Mutating a nanobody against Blumeria hordei thioredoxin

A tryptophan marks this site on Blumeria hordei thioredoxin, sitting just before the redox-active Cys-Gly-Pro-Cys motif. The site also takes in neighboring loops and a short helix. Nothing here is measured in a lab: structures and outcomes alike come from a prediction model.

Target: MVIHTITSLDGYRELVRNHERVVVQFTADWCGPCKTIAPKLQELSEEFKNIHFTSANVDHSLDLCAEFNIKSIPSFIAVKNGNKNGHIVGGSYSSLRQIIEDLARP

Starting nanobody: QVQLVESGGRLVQTGGSLRLSCAASGDTDRIRAMGWFRQAPGKEREFVAAITGRDGSTYYADSVAGRFTISRDNAKNTVALQMNSLKPEDTAIYYCAALARGVGDKAVLYWGQGTQVTVSS

Modelled complex:
Amino acid sequence: MVIHTITSLDGYRELVRNHERVVVQFTADWCGPCKTIAPKLQELSEEFKNIHFTSANVDHSLDLCAEFNIKSIPSFIAVKNGNKNGHIVGGSYSSLRQIIEDLARP
Amino acid sequence: QVQLVESGGRLVQTGGSLRLSCAASGDTDRIRAMGWFRQAPGKEREFVAAITGRDGSTYYADSVAGRFTISRDNAKNTVALQMNSLKPEDTAIYYCAALARGVGDKAVLYWGQGTQVTVSS
């Protein structure tokens, strides 16, 4: 599996310190659109090997949800060199691919 | 909708203990996690502790680990924060928060109004 789980704000901070390009998906088991986009996110993680793909379950990540003001899932945060590089809400594959392509640029 | 009401904040001396309580009402069956945040004057709100899921898993900010304990009373939909070995740096407004499943695919974060904790020398 190329999608890594994070569970805390401290874990997120360590992750972005150690990886130049990170994507975080906010998700939950009760989220239908999250399940629908999951195979596409897996495909993207195999295509963009210079990006560290991660997942946070909102039921277990209160600190992360508060930090990023998450109001709807799925949500995706792109981080480059420790800085927020993009943010989308919803399960649009085209929007997700766009922020990942933007994140992958040198 | 979920309403959160904190109680228990007061003035205590360094080294003292204090117990905060947060009661949830409304659509409490939708709550997936509860926790505490705090905001000191001139600082951003920071995470303190959370209790999650049906199994009651807990986690803490490094700054309070070993001194604070979060606990939950499922029958009363309340959470408590036991604060021991208090330091002046713990002075803040403490906010209760709850993450709930909203209608559809919404994740909703509810906040209480806060309770002041002041730790004096």
């Amino acid at each position: 599996m190329v999608i890594h789980t994070i569970t805390s704000l401290d874990g997120y901070r360590e992750l972005v310190r150690n990886h130049e390009r990170v994507v975080v998906q906010f998700t939950a088991d009760w989220c239908g659109p999250c399940k629908t986009i999951a195979p596409k996110l897996q495909e993207l993680s195999e295509e963009f090997k210079n990006i560290h793909f991660t997942s946070a379950n909102v039921d277990h990540s209160l600190d992360l949800c508060a930090e990023f003001n998450i109001k709807s899932i799925p949500s995706f945060i792109a981080v480059k060199n420790g800085n927020k590089n993009g943010h989308i809400v919803g399960g649009s594959y085209s929007s997700l691919r766009q922020i990942i392509e933007d994140l992958a640029r040198p | 909708q979920v309403q959160l009401v904190e109680s228990g904040g007061r003035l205590v001396q360094t080294g003292g203990s204090l117990r905060l309580s947060c009661a949830a009402s409304g659509d409490t069956d939708r709550i997936r996690a509860m926790g505490w945040f705090r905001q000191a004057p001139g600082k951003e709100r920071e995470f303190v502790a959370a209790i999650t899921g049906r199994d009651g898993s807990t986690y803490y900010a490094d700054s309070v680990a070993g001194r604070f304990t979060i606990s939950r009373d499922n029958a009363k939909n309340t959470v408590a924060l036991q604060m021991n070995s208090l330091k002046p740096e713990d002075t803040a407004i403490y906010y209760c928060a709850a993450l709930a499943r909203g209608v559809g695919d919404k994740a909703v974060l509810y906040w209480g109004q806060g309770t002041q904790v002041t730790v004096s020398s």

Numbering is sequential along each chain, with no antibody scheme. Each round mutates the parent, the best nanobody so far.

1. In this model, D105Y+L109P appears to leave the nanobody far worse at binding. In CDR3, Y105 keeps the backbone hydrogen bond to target I73 and reaches target W30 and C31, but P109 gives up target A66. The binder's R101 also loses its hydrogen bond to the W30 backbone. Proline may distort the loop, though neither mutation is tested alone.

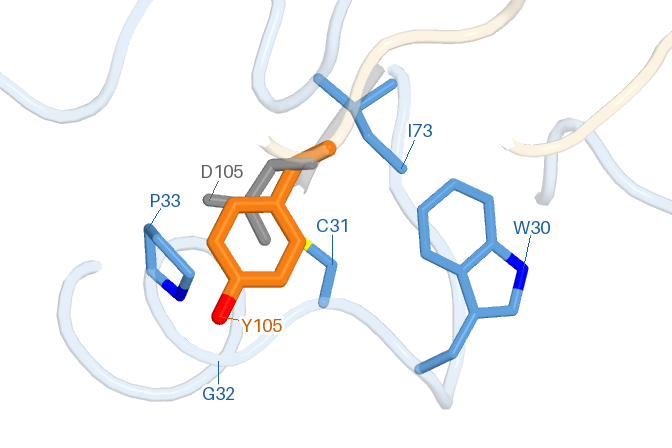
D105Y near target W30, C31, P33 and I73, with the old side chain gray, the new one orange and target residues blue. In every panel, a dashed line is a polar contact in that particular model; the discussion ignores those that don't recur across predictions.

2. Given G35A, the model expects diminished binding. This CDR1 position only grazes target L62 either way, yet the binder's F37 and A50 lose that leucine while its A33 and L99 pick it up. Even a methyl group seems enough to reseat L62 less favorably.

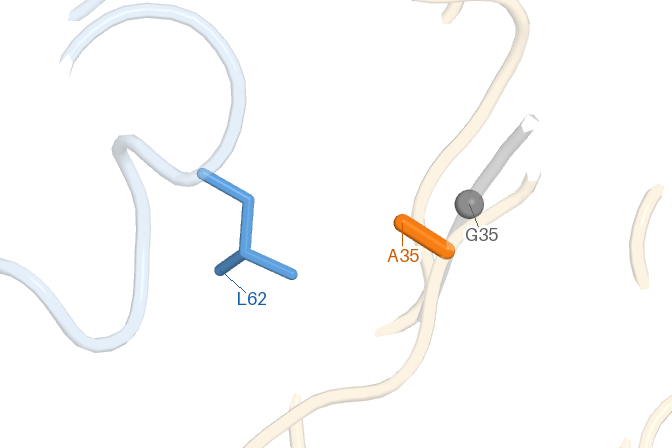
G35A beside target L62.

3. The S57I variant shows essentially unchanged predicted binding. In CDR2, the serine makes no lasting contact, and isoleucine merely brushes target H60. The binder's Y59 trades its hydrogen bond to the target D63 side chain for one to the target S61 backbone, apparently at little cost. The parent stays.

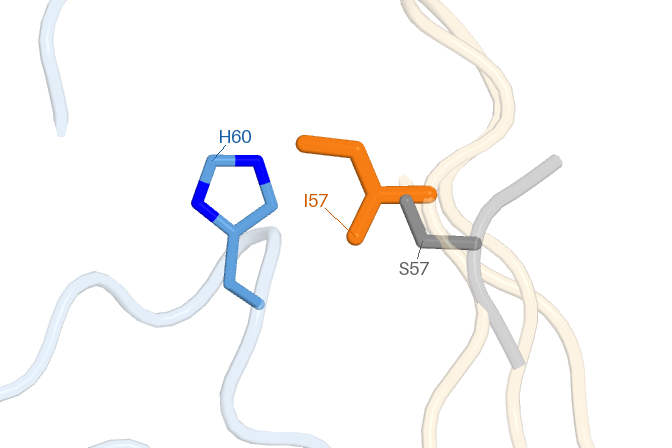
S57I beside target H60.

4. The computed effect of Y59F+L99Y+A107V+L109I is strongly unfavorable. Lacking a hydroxyl, the binder's F59 loses the hydrogen bonds to target L62 and D63, while its Y99 leaves target C65 for target D59. V107 and I109 both gain hydrophobic contacts, which evidently do not rescue the combination.

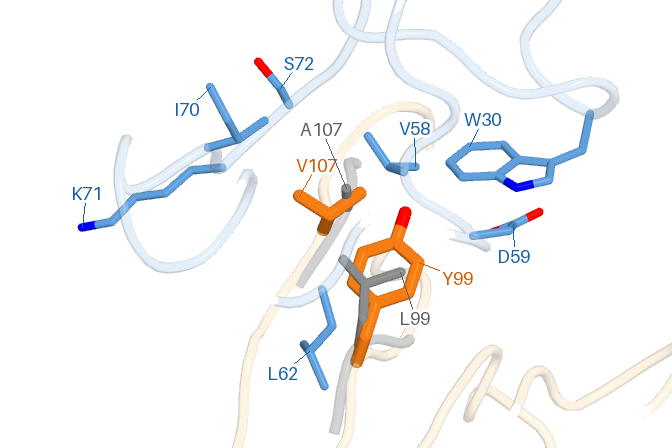
A107V and L99Y among target W30, V58, D59, I70 and K71.

5. In the M34Y+G53R+L99I+L109F variant, the predicted association is much weaker than in the parent. The binder's I99 exchanges target C65 for L62, and its F109 leaves target A66 for L62 and C65. Y34 and R53 add no firm contact. Rearranging this hydrophobic patch may be the cost, but four mutations share the blame.

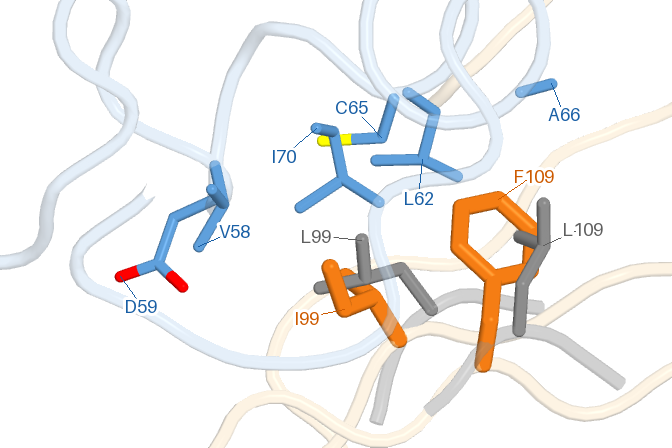
L99I and L109F with target V58, L62, C65 and A66.

6. With R101L+G104E+D105S+A107L, the complex is expected to be about as stable as before. The binder's L101 still lies against target W30, without arginine's hydrogen bond, and E104 makes no lasting contact. S105 and L107 preserve the backbone bonds to target I73 and K71, and L107 adds target W30 and V58. Gains and losses may cancel, and the parent stays.

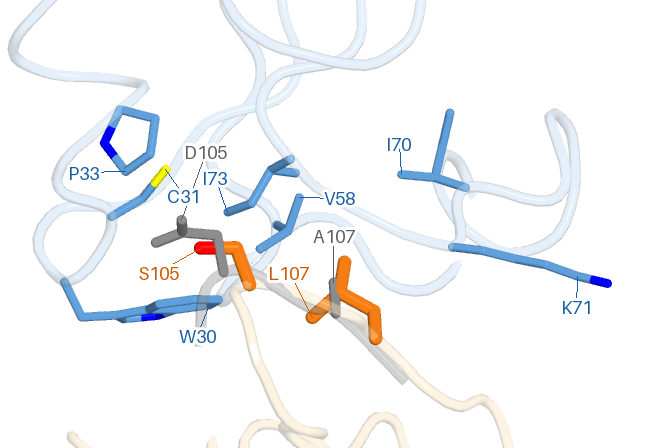
D105S and A107L near target W30, V58, K71 and I73.

7. In this model, L99M+R101L appears to make a far poorer binder. Its M99 holds target V58 but loses C65, L101 stays against target W30, and its R32 slips off target D59. R101L was tolerated in round 6, albeit in different company, so suspicion falls on methionine being a poor substitute for the branched leucine.

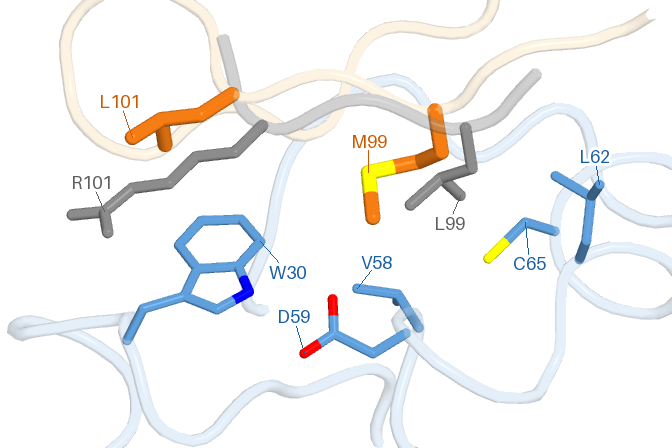
L99M and R101L with target W30, V58 and C65.

8. Given G35I+R101V+G104I+A107M, the model expects sharply diminished binding. It cannot place the nanobody reliably, so there are no new contacts to read. Since alanine at binder position 35 already hurts, a bulkier isoleucine beside target L62 is a plausible culprit.

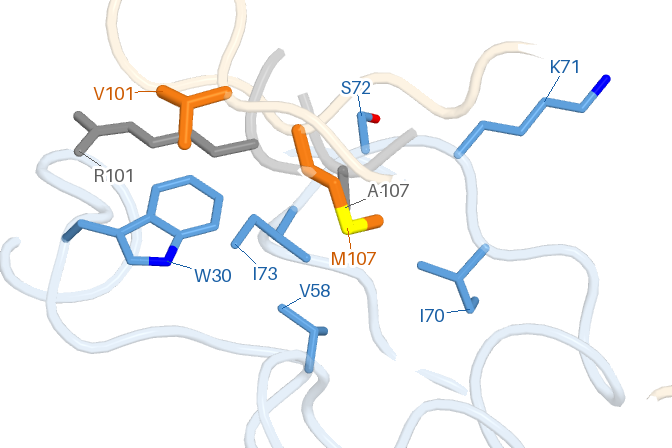
A107M and R101V near target W30, V58 and K71.

9. The Y59D+R101K+G104N+L109E variant shows much poorer predicted binding, again without a trustworthy pose. Carboxylates replace the tyrosine that met target D63 and the leucine that met target A66. Charge repulsion and lost hydrophobic cover are reasonable guesses.

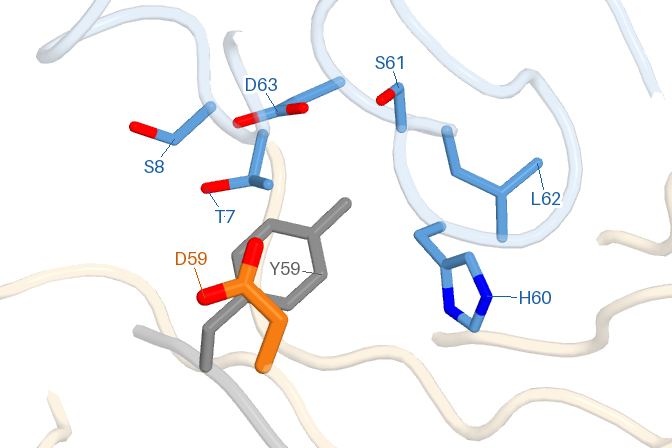
Y59D near target H60, L62 and D63.

10. The computed effect of A50Q+L99H+K106H+A107E is strongly unfavorable. The docking is too uncertain to interpret. In the parent, A50 meets target L62 and L99 meets target V58 and C65, greasy surfaces that probably suit polar replacements badly.

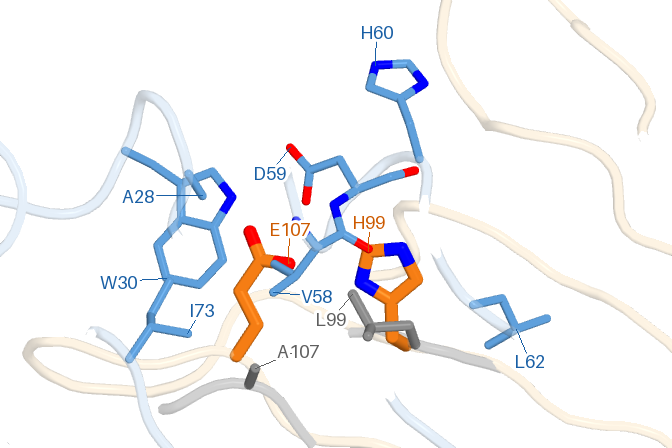
A107E and L99H laid onto the parent's pose, near target W30, V58 and L62.

11. In the Y59W+K106T variant, the predicted association is stronger than in the parent. The binder's W59 spreads across target H60, S61, L62 and D63 and still hydrogen-bonds to D63. T106, like the lysine, only skims the target. The broader ring is the likelier source of the gain, though it is not isolated. Both mutations carry forward.

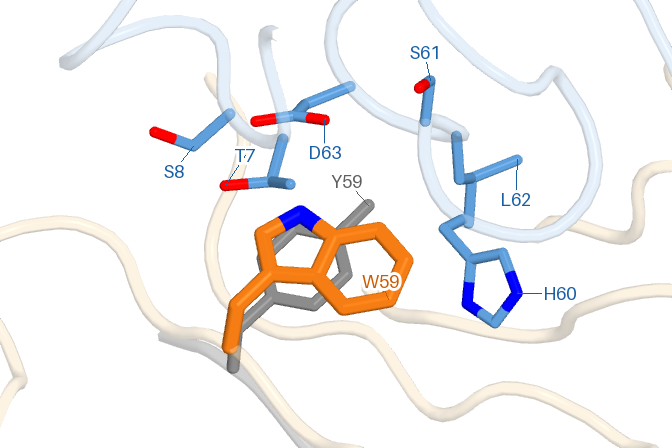
Y59W against target H60, S61, L62 and D63.

12. With M34I+A50V+T52D+D55S, the complex is expected to be far less stable. No dependable pose emerges. In the parent, A50 and T52 touch target L62 and H60, so extra bulk at the first or a charge near target D59 at the second could be responsible.

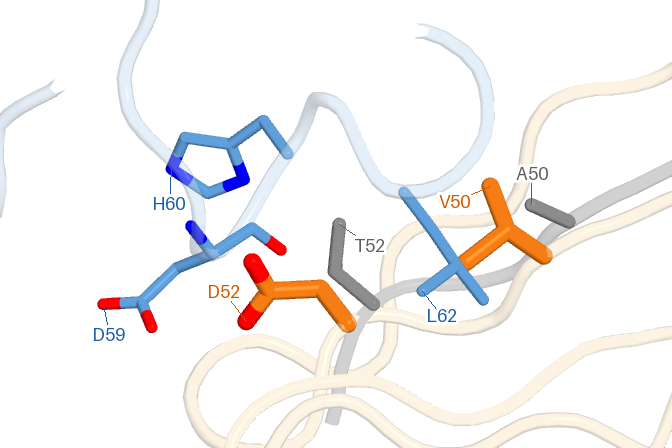
T52D and A50V near target D59, H60 and L62.

13. In this model, R32H+R101M appears to weaken binding greatly. The parent's R32, in CDR1, forms a salt bridge with target D59. Histidine still touches D59 and hydrogen-bonds to target W30, but the bridge is gone, while M101 keeps its W30 contact. Losing the charge pair is the natural suspect.

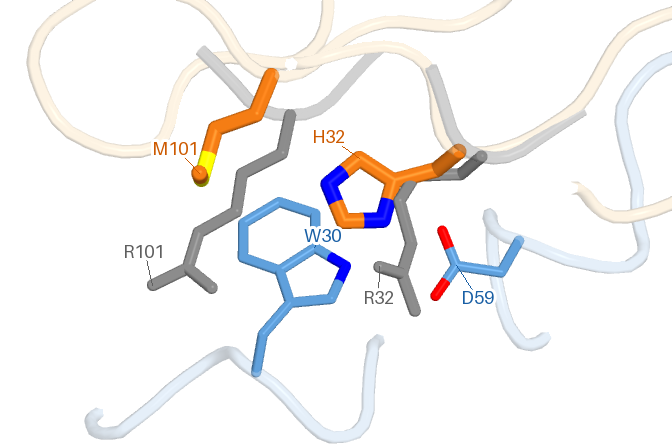
R32H and R101M beside target W30 and D59.

14. Given A33M, the model expects greatly diminished binding. Alanine hardly reaches target D59, whereas methionine extends along target D59, H60, S61 and L62. The binder's W59 loses its packing against target D63, so these two large side chains may be competing for the same stretch.

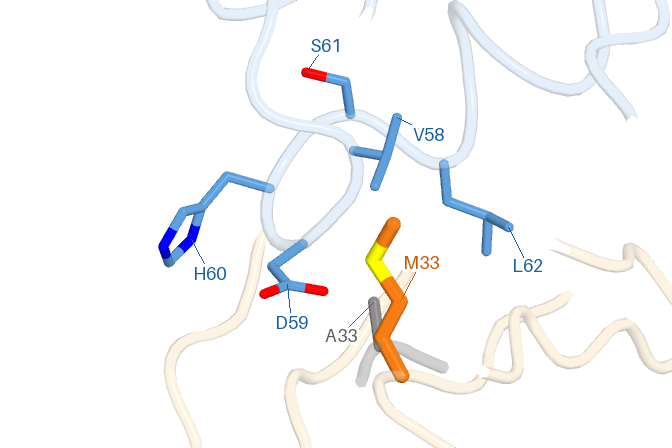
A33M along target D59, H60, S61 and L62.

15. The D105N variant shows better predicted binding. The binder's N105 keeps target C31 and P33 and regains the backbone hydrogen bond to target I73 that the parent had lost. A neutral amide probably suits this nonpolar spot better than a carboxylate. Elsewhere, the binder's R54 gains a salt bridge with target D29. D105N carries forward.

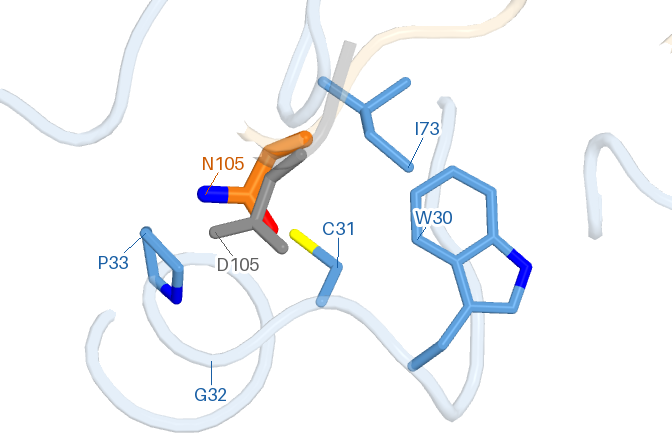
D105N beside target C31, P33 and I73.

16. The computed effect of S57I+W59Y is unfavorable. The binder's Y59 hydrogen-bonds to target H60 but gives up tryptophan's reach over target S8, S61, L62 and D63. I57 only grazes H60 and was neutral in round 3, so the smaller ring probably explains the decline.

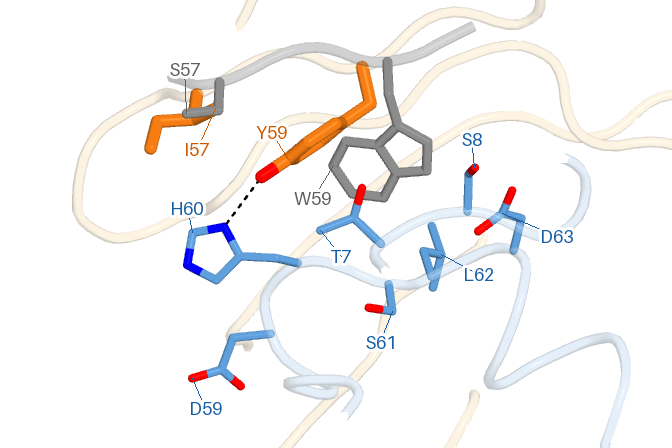
W59Y and S57I near target S8, H60, L62 and D63.

17. In the R32S+A97M variant, the predicted association is much weaker than in the parent. The binder's S32 offers target D59 a hydrogen bond in place of the salt bridge. M97 touches target L62 as alanine did, while the binder's L99 loses target C65. This echoes round 13, although crowding by methionine could contribute.

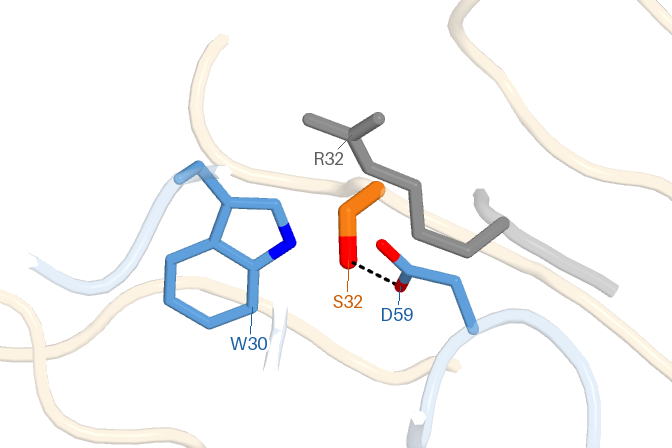
R32S beside target W30 and D59.

18. With A33M+T52N+W59Y+A107L, the complex is expected to be more stable. The binder's M33 covers target D59 through L62, while its Y59 sits against target T7 and H60, hydrogen-bonding to the latter. N52 adds a hydrogen bond to the target D59 backbone, and L107 reaches target W30 and V58. A33M and W59Y each featured in a loss before; perhaps tyrosine leaves the room methionine needs, though N52 and L107 could also drive the gain. All four carry forward.

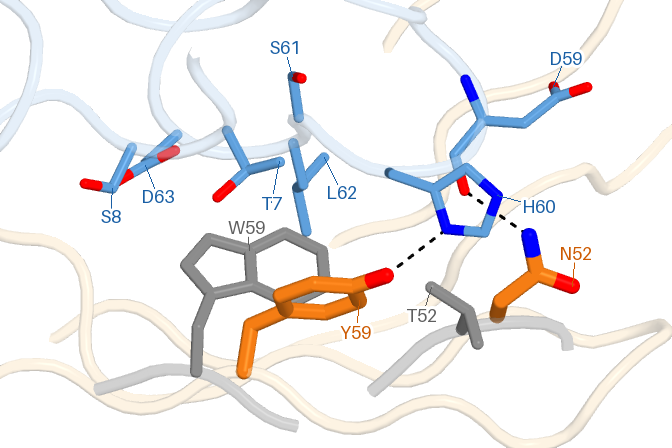
W59Y and T52N near target T7, D59 and H60.

19. In this model, A50L appears to leave the nanobody far worse at binding. Leucine meets target L62 just as alanine did, but the binder's Y59 shifts from target H60 to S8, and its R32 loses packing against target D59. The larger side chain seems to disturb its neighbors without finding a new partner.

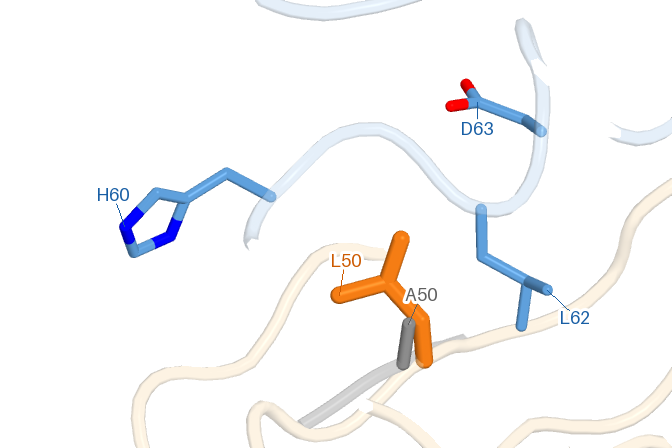
A50L near target H60, L62 and D63.

The best design comes from round 18 and differs from the start by A33M+T52N+D105N+K106T+A107L. It is predicted to bind far better than the starting nanobody, with a confidently modelled interface.

Final nanobody: QVQLVESGGRLVQTGGSLRLSCAASGDTDRIRMMGWFRQAPGKEREFVAAINGRDGSTYYADSVAGRFTISRDNAKNTVALQMNSLKPEDTAIYYCAALARGVGNTLVLYWGQGTQVTVSS

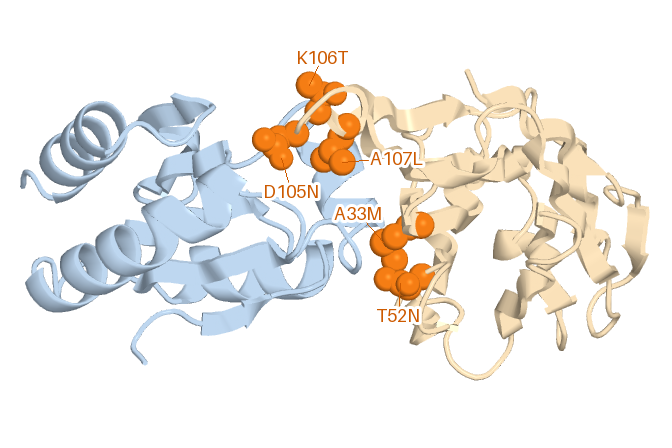
The final complex, target pale blue and binder pale orange, with side chains that differ from the start as orange spheres.

The predictions favor a close hydrophobic fit over target V58, L62, C65 and A66, supplied by the binder's F37, A50, L99 and L109. Positions 35 and 50 should stay small. Leucine looks safest at 99 and 109, although its replacements always came with other mutations.

Along target D59 to D63, the predictions favor arginine at binder position 32 for the salt bridge and an aromatic hydrogen-bond donor at 59. Tryptophan does well there alongside A33, and tyrosine alongside M33 and N52, so these positions are best chosen together.

Near target W30, they favor a CDR3 that pairs its backbone with target K71 and I73, with neutral asparagine at 105; leucine fits at 107, and R101 lies against the tryptophan. The things to avoid appear to be crowding around target L62, polar or charged groups on the hydrophobic patch, and trusting extra contacts as a sign of better fit.